Target, the phosphocarrier protein HPr from Bacillota: MIEKGYTLTNPQGLHARPASLLVQAATQSKSAVTLIKNGNEYNLKSILGVLSVGAQKGDILVIRIDGPDELETENKIQALFAGNFGE

Starting binder, a nanobody (VHH): QVQLVESGGGMVQPGGSLRLSCAASGFTVISYTMSWVRRAPGKGPEWVSVITSGEGATSYADSVEGRFTISRDNAKNTLYLQMNSLKPEDTALYYCARGAFTPKYKGHYWGQGTQVTVSS

The two are predicted to dock like this:
């Protein structure tokens, strides 16, 4: 099980574009992938779930990955955050 | 064997301050996301604050933001919660937890809790 925190730096937050990139990475995973914000859980494999987070620039998002390919999945997600989802 | 021991609770008047400590053993605090959680009388657990592994980014519940500060001392392997401007509604049993707290997740390690009572 891997659990890592990220600060969202995208100027417009976790809107449709970055949300879809996160969901794509998560749905390729055989692991459970959960986004945690302020004590609430969101399924990263659900686009509606991710959009409902309402995450804004500066928010701290914790991502929990639990499964057989958790390391590969974490690498993909870390790269998305490191690149600001191409924005 | 992971252990968490909370301390520093007590009785305090409204407007007062307390600092809670959470001594950790069996793991290094900097390597994990750590949380403070409280349980008021007759209530379920409520997330209070989180500090992320590594860089230590912090977040707070709306009800405590501006009044509480989460921190850690890596040399002492200890998590802290500085609580200022305490209110009667802050009365609760306070726990530290390893991980980002959510009510549904059952994989957290917990301490025994330390009681905070805020009353005139």
């Amino acid at each position: 099980m891997i659990e890592k925190g990220y600060t969202l730096t995208n100027p417009q937050g976790l809107h449709a574009r970055p949300a879809s990139l996160l969901v794509q990475a998560a749905t390729q995973s055989k692991s459970a992938v959960t986004l945690i914000k302020n004590g609430n859980e969101y399924n990263l494999k659900s686009i509606l779930g991710v959009l409902s987070v309402g995450a804004q620039k500066g928010d701290i998002l914790v991502i929990r990955i639990d499964g057989p390919d958790e390391l590969e999945t974490e690498n993909k997600i870390q790269a998305l955050f490191a690149g600001n989802f191409g924005e | 064997q992971v252990q968490l021991v909370e301390s520093g609770g007590g009785m305090v008047q409204p407007g007062g301050s307390l600092r809670l400590s959470c001594a950790a053993s069996g793991f290094t605090v900097i390597s994990y996301t750590m949380s403070w959680v409280r349980r008021a009388p007759g209530k379920g657990p409520e997330w209070v604050s989180v500090i992320t592994s590594g860089e230590g980014a912090t977040s707070y519940a709306d009800s405590v933001e501006g009044r509480f500060t989460i921190s850690r001392d890596n040399a002492k392997n200890t998590l802290y919660l500085q609580m200022n401007s305490l209110k009667p509604e802050d009365t609760a049993l306070y726990y530290c937890a390893r991980g980002a707290f959510t009510p549904k997740y059952k994989g957290h390690y917990w301490g025994q809790g330390t009681q905070v009572t805020v009353s005139s």

The site lies on HPr's β-strands and the loop at N38 and G39. From the binder's CDR2, T52 rests on target G5, A57 meets target I60, and S59 hydrogen-bonds to target N38. From CDR3, A100 sits against target I36 and V62, T102 hydrogen-bonds to target E41, and Y105 leans on target R64. Framework residue W47 covers the target loop.

Every structure and binding outcome here is a computer prediction rather than a measurement. Numbering is sequential along each chain and follows no antibody scheme. Each step makes a swap in the baseline, the best binder so far.

## Step 1: A57T

Does the A57T variant gain or lose affinity for the target?

Prediction: It loses affinity. Alanine and threonine at this CDR2 position both lie against target I60, so the contacts alone do not explain the loss. Threonine branches close to the backbone, at its β-carbon, and may fit less easily. The starting design remains the baseline.

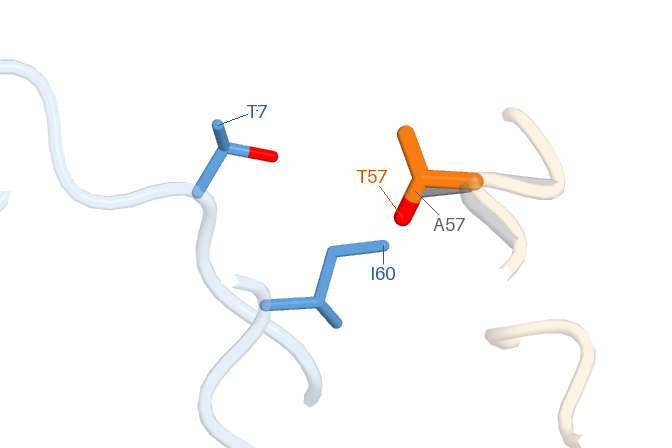
A57T beside target T7 and I60, with the old side chain in gray, the new one in orange and target residues in blue. Throughout, dashed lines are the polar contacts of just the one model drawn; the text follows the consensus of the predictions, so the two can differ.

## Step 2: T52I

Is T52I bad news for binding?

Prediction: No, it's good news. Both side chains rest on target G5. Glycine leaves the strand's surface exposed, and the larger, nonpolar isoleucine may cover that patch better than threonine does. T52I joins the baseline.

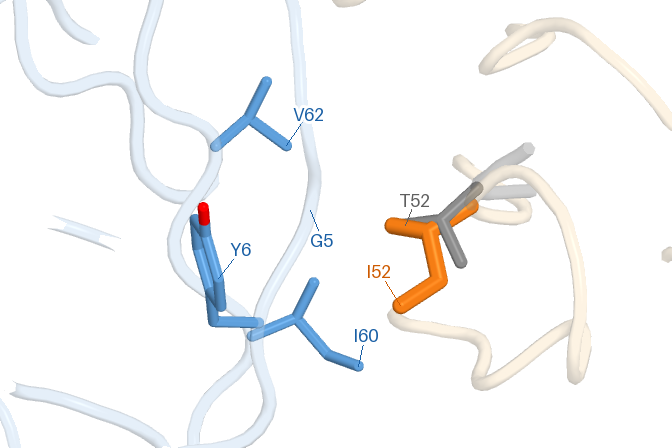
T52I with target G5, Y6, I60 and V62.

## Step 3: A57D

Does A57D compromise binding relative to the baseline?

Prediction: No, it roughly matches it. Aspartate keeps the contact with target I60 and adds a hydrogen bond to target T7, while binder T102 loses contact with target N40. The new bond may only repay the cost of drawing a charged group out of water. The baseline keeps A57.

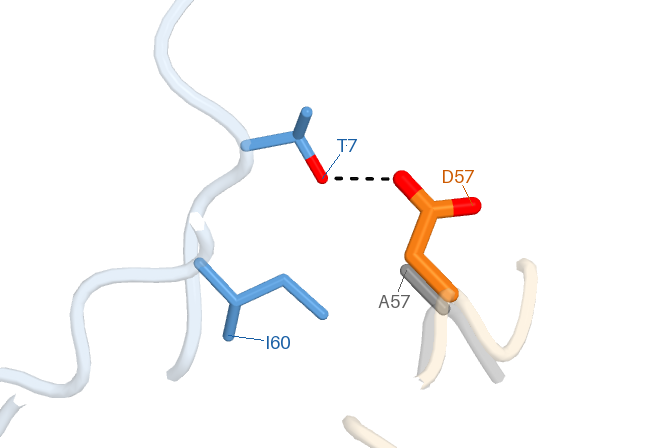
A57D near target T7 and I60.

## Step 4: Y105R

Is the Y105R variant going to bind the target worse?

Prediction: Yes, worse. The CDR3 tyrosine lies against target R64, whereas arginine only grazes it and target E41. The contact between binder T102 and target N40 also goes. An aromatic ring is a good partner for arginine, and a second positive charge is probably a poor substitute. Y105 stays.

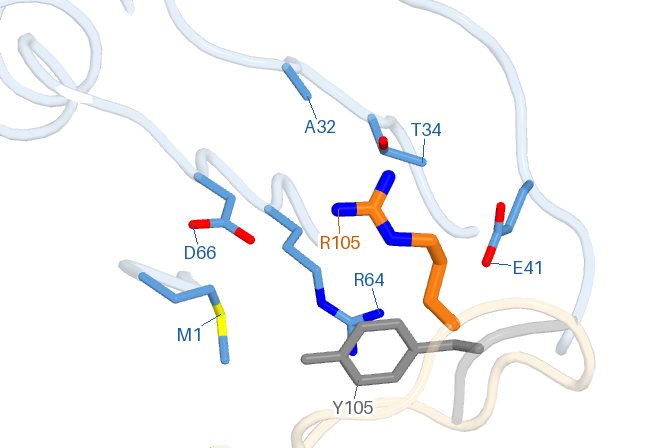
Y105R among target residues including M1, E41, R64 and D66.

## Step 5: A100H

Does A100H strengthen or weaken the complex?

Prediction: It weakens it. In CDR3, A100 nestles against target I36 and V62 while its backbone hydrogen-bonds to target E3 and R64. Histidine adds a bond to the backbone of target N38 but gives up the one to R64, and binder T102 parts from target N40. The bulkier ring may shift the loop. The swap is dropped.

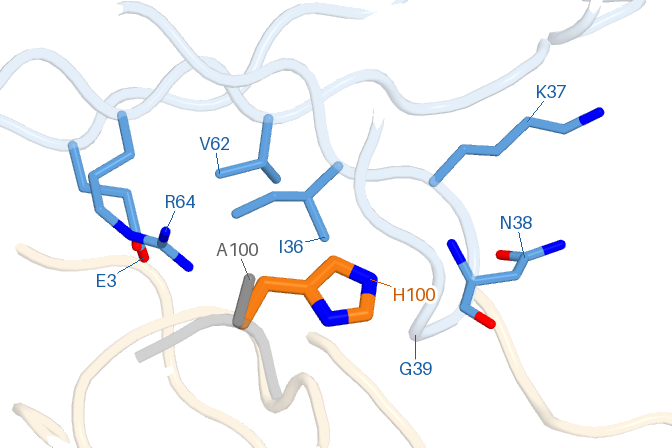
A100H with target residues including E3, I36, N38, V62 and R64.

## Step 6: T58F

What effect does T58F have on affinity for the target?

Prediction: There is no discernible effect. Threonine and phenylalanine alike only brush target I60. This CDR2 position seems too peripheral for a large hydrophobic ring to find a partner. The baseline keeps T58.

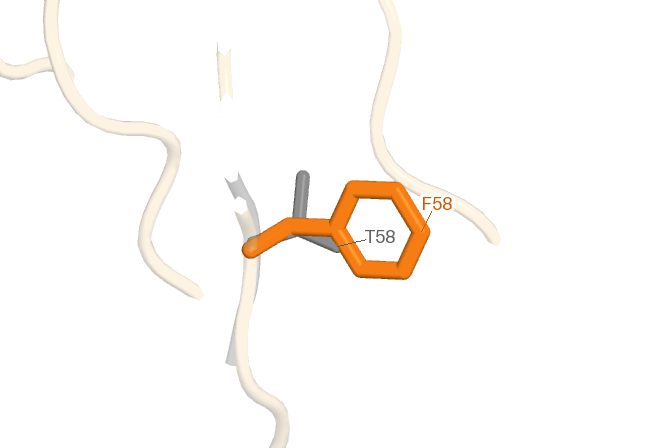
T58F, with no target residue near enough to be drawn.

## Step 7: T102Y

Does the T102Y variant gain or lose affinity?

Prediction: It loses a great deal. Threonine in CDR3 fits against target I36, G39, N40 and E41, and hydrogen-bonds to E41. Tyrosine bonds to target R64 instead and loses the G39 contact. Its hydroxyl sits much farther from the backbone, which probably keeps it from doing threonine's job at close quarters. T102 stays.

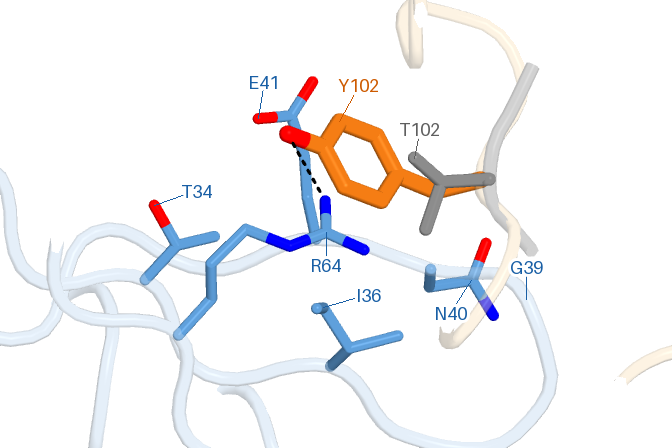
T102Y amid target T34, I36, G39, N40, E41 and R64.

## Step 8: S53D

Would S53D be bad news for binding?

Prediction: No, good news. Serine at this CDR2 position has no lasting contact with HPr. Aspartate settles against target K4 and hydrogen-bonds to the backbone of target G5, and its negative charge plausibly suits the nearby lysine. The baseline becomes T52I/S53D.

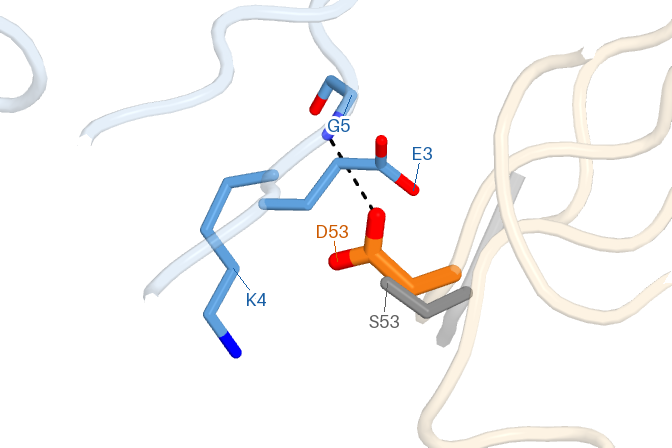
S53D beside target E3, K4 and G5.

## Step 9: A57I

Does A57I compromise binding compared with the baseline?

Prediction: Yes, severely. Isoleucine meets target I60 as alanine does, but binder I52 loses a contact it has with target Y6. Threonine and isoleucine are both β-branched and the tolerated aspartate is not, which suggests crowding near the backbone. A57 is retained.

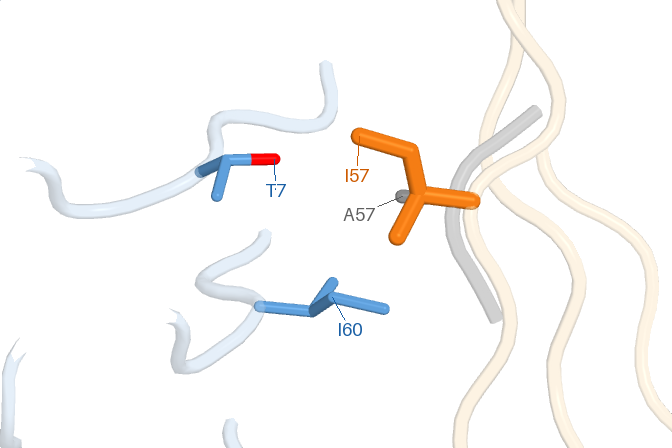
A57I next to target T7 and I60.

## Step 10: D53P

Will the D53P variant bind the target worse?

Prediction: Yes, worse. Aspartate's contact with target K4 and its bond to the target G5 backbone both vanish, and proline forms nothing stable in their place. Its ring has no charge or hydrogen-bonding group, which likely accounts for the loss. D53 stays.

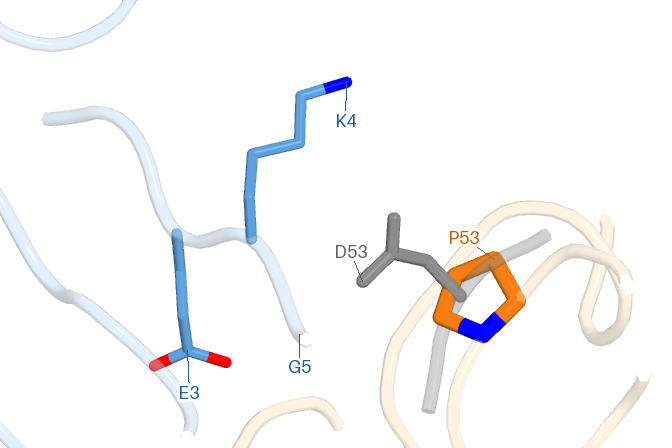
D53P alongside target E3, K4 and G5.

## Step 11: Y105K

Does Y105K strengthen or weaken the complex with HPr?

Prediction: It weakens it. Lysine reaches target E41, but it replaces tyrosine's snug contact with target R64 by a positive charge close to that arginine. As with Y105R, losing the ring and bringing like charges together are plausible causes. The baseline keeps Y105.

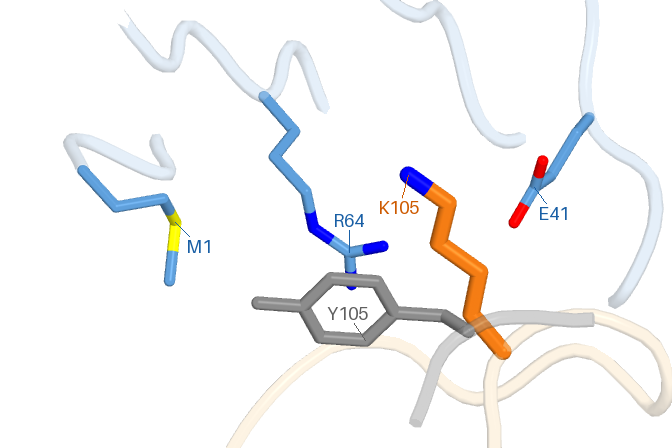
Y105K with target M1, E41 and R64.

## Step 12: T33V

How does T33V affect the binder's affinity?

Prediction: Affinity increases. Threonine in CDR1 only skims target E3, G5 and V62, whereas valine sits firmly against target K4 and V62. The two are nearly the same shape, so the gain probably comes from offering a methyl in place of a hydroxyl to a nonpolar neighbour. The baseline becomes T33V/T52I/S53D.

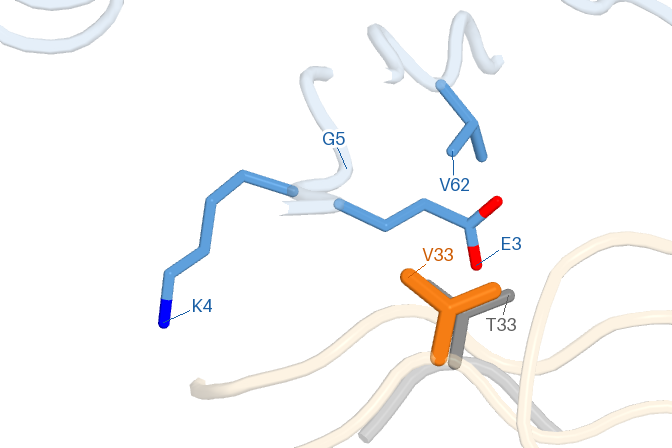
T33V near target E3, K4, G5 and V62.

## Step 13: T58Q

Does the T58Q variant gain or lose affinity for HPr?

Prediction: Neither; affinity is about unchanged. Glutamine, like threonine, makes only glancing contact with target I60. A long polar side chain does no more than the aromatic one did, as fits a position at the rim of the interface. The swap is not carried forward.

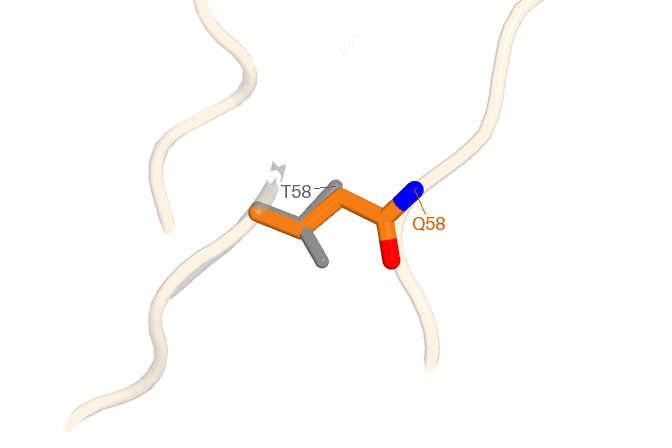
T58Q, with no target residue close enough to appear.

## Step 14: A100Y

Is A100Y bad news for binding to the target?

Prediction: Yes, it's bad news. Tyrosine preserves alanine's contacts, including the backbone bonds to target E3 and R64, and adds hydrogen bonds to the backbone of target N38 and G39. Elsewhere, binder V33 meets target E3, binder Y105 bonds to target D66, and binder H108 bonds to target E3.

These gains do not explain the result. Taken with A100H, it suggests that fitting a ring here costs more than the added contacts return. A100 stays.

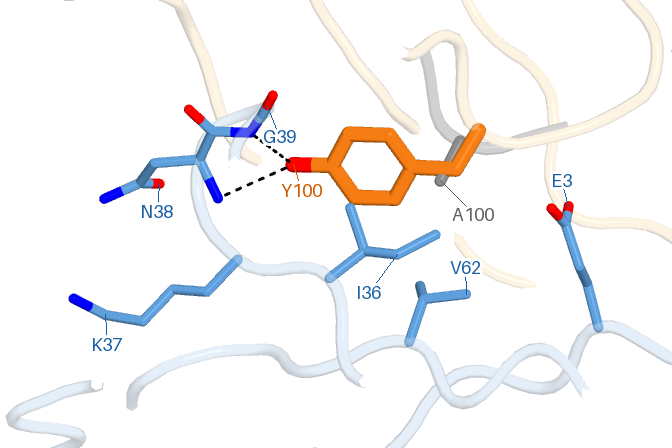
A100Y among target E3, I36, K37, N38, G39 and V62.

## Step 15: D53R

Does D53R compromise binding relative to the baseline?

Prediction: Yes, by a wide margin. Arginine loses aspartate's bond to the target G5 backbone and scarcely reaches target K4. Reversing the charge beside that lysine probably turns attraction into repulsion, and the extra length may add to the trouble. D53 is retained.

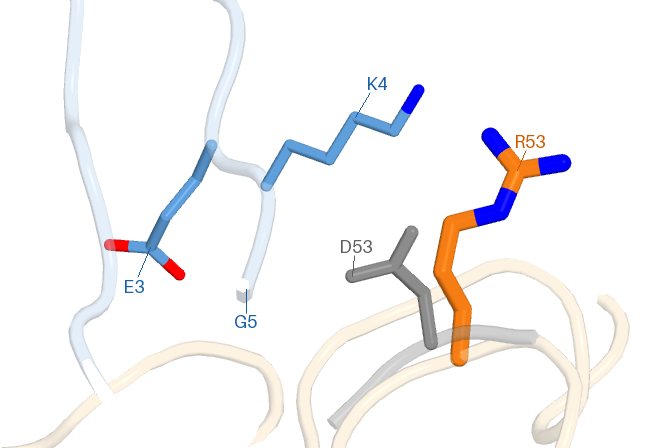
D53R next to target E3, K4 and G5.

## Step 16: D53S

Is the D53S variant going to bind HPr worse?

Prediction: Yes, worse. Restoring the original serine removes the contacts with target K4 and G5 and leaves the position without a steady partner. This mirrors step 8 and indicates that aspartate still contributes with binder V33 in place. The baseline is unchanged.

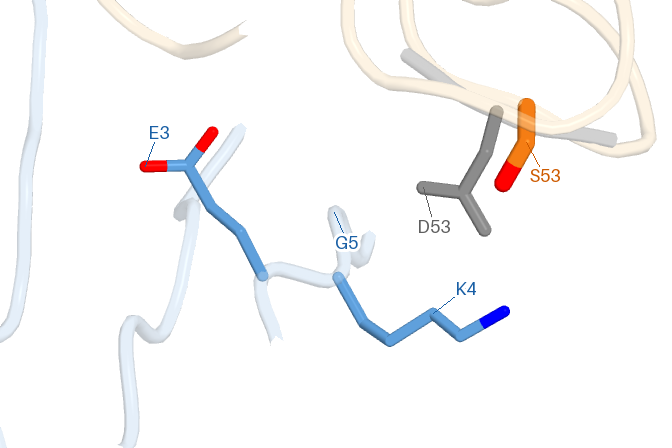
D53S with target E3, K4 and G5.

## Step 17: S59F

Does S59F strengthen or weaken the complex?

Prediction: It weakens it greatly. The CDR2 serine hydrogen-bonds to target N38 and touches target I60. Phenylalanine lies against both but cannot make the bond. The missing hydroxyl, the added bulk or both may be responsible. S59 stays.

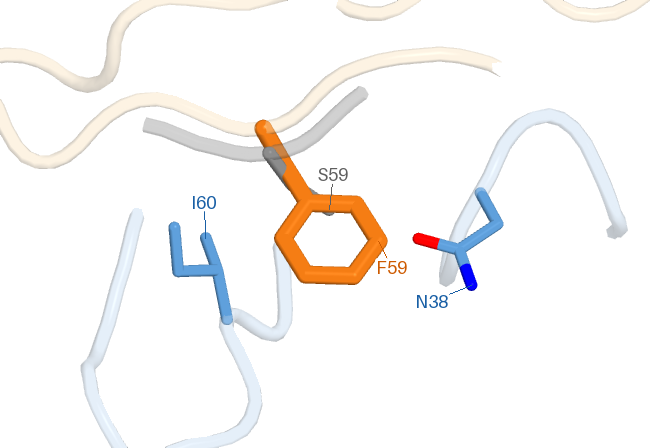
S59F beside target N38 and I60.

## Step 18: G99K

What is the effect of G99K on affinity?

Prediction: Affinity decreases. Glycine in CDR3 hardly meets target E3, while lysine lies against target M1 and E3. That pairing of opposite charges looks favorable, so the contacts leave the loss unexplained. The loop may depend on glycine's small size or flexibility. G99 stays.

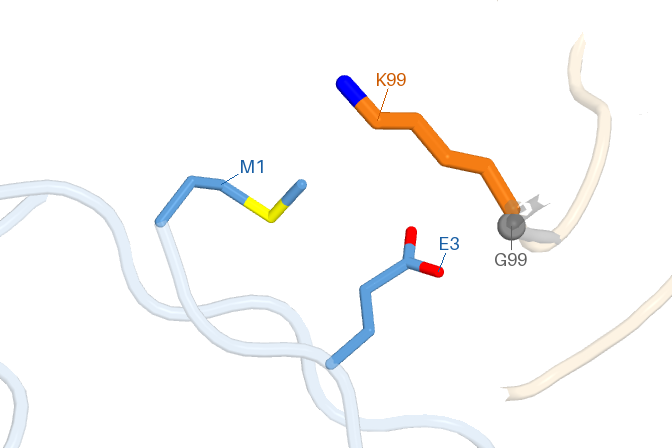
G99K near target M1 and E3.

## The resulting design

The best design overall carries T33V/T52I/S53D: QVQLVESGGGMVQPGGSLRLSCAASGFTVISYVMSWVRRAPGKGPEWVSVIIDGEGATSYADSVEGRFTISRDNAKNTLYLQMNSLKPEDTALYYCARGAFTPKYKGHYWGQGTQVTVSS

It is predicted to bind far better than the starting nanobody, and its interface is modelled with confidence.

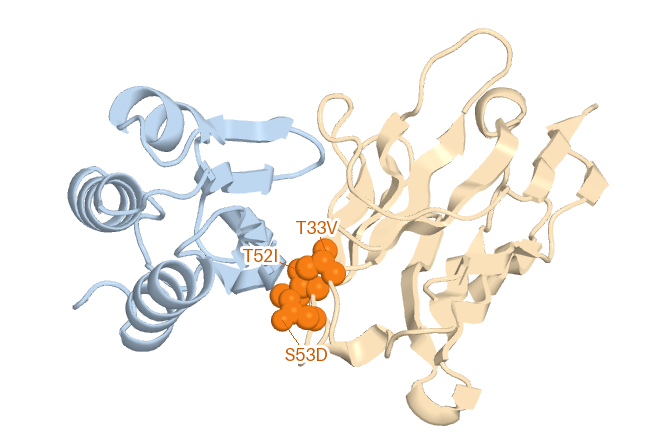
The whole final complex, with HPr in pale blue, the binder in pale orange and the T33V/T52I/S53D side chains as orange spheres.

## What HPr wants from a binder

Along the target strand that carries K4, G5 and Y6, the predictions favor nonpolar cover beside a well-placed negative charge. Binder V33 meets target K4 and V62, binder I52 covers target G5 and Y6, and binder D53 lies against K4 while bonding to the G5 backbone.

Across the rest of the site, they favor compact side chains: binder S59 bonding to target N38, binder T102 bonding to target E41, and binder A100 against target I36 and V62, with its backbone bonded to target E3 and R64. Beside R64, tyrosine is preferred at binder position 105. Binder W47 also contacts the target but is untested, while binder position 58 appears indifferent to the swaps tried.

On the binder, the predictions argue against β-branched residues at 57, rings at 59, 100 and 102, positive charges at 53, 99 and 105, and giving up the aspartate at 53. Extra contacts alone are no reason to expect tighter binding to this surface.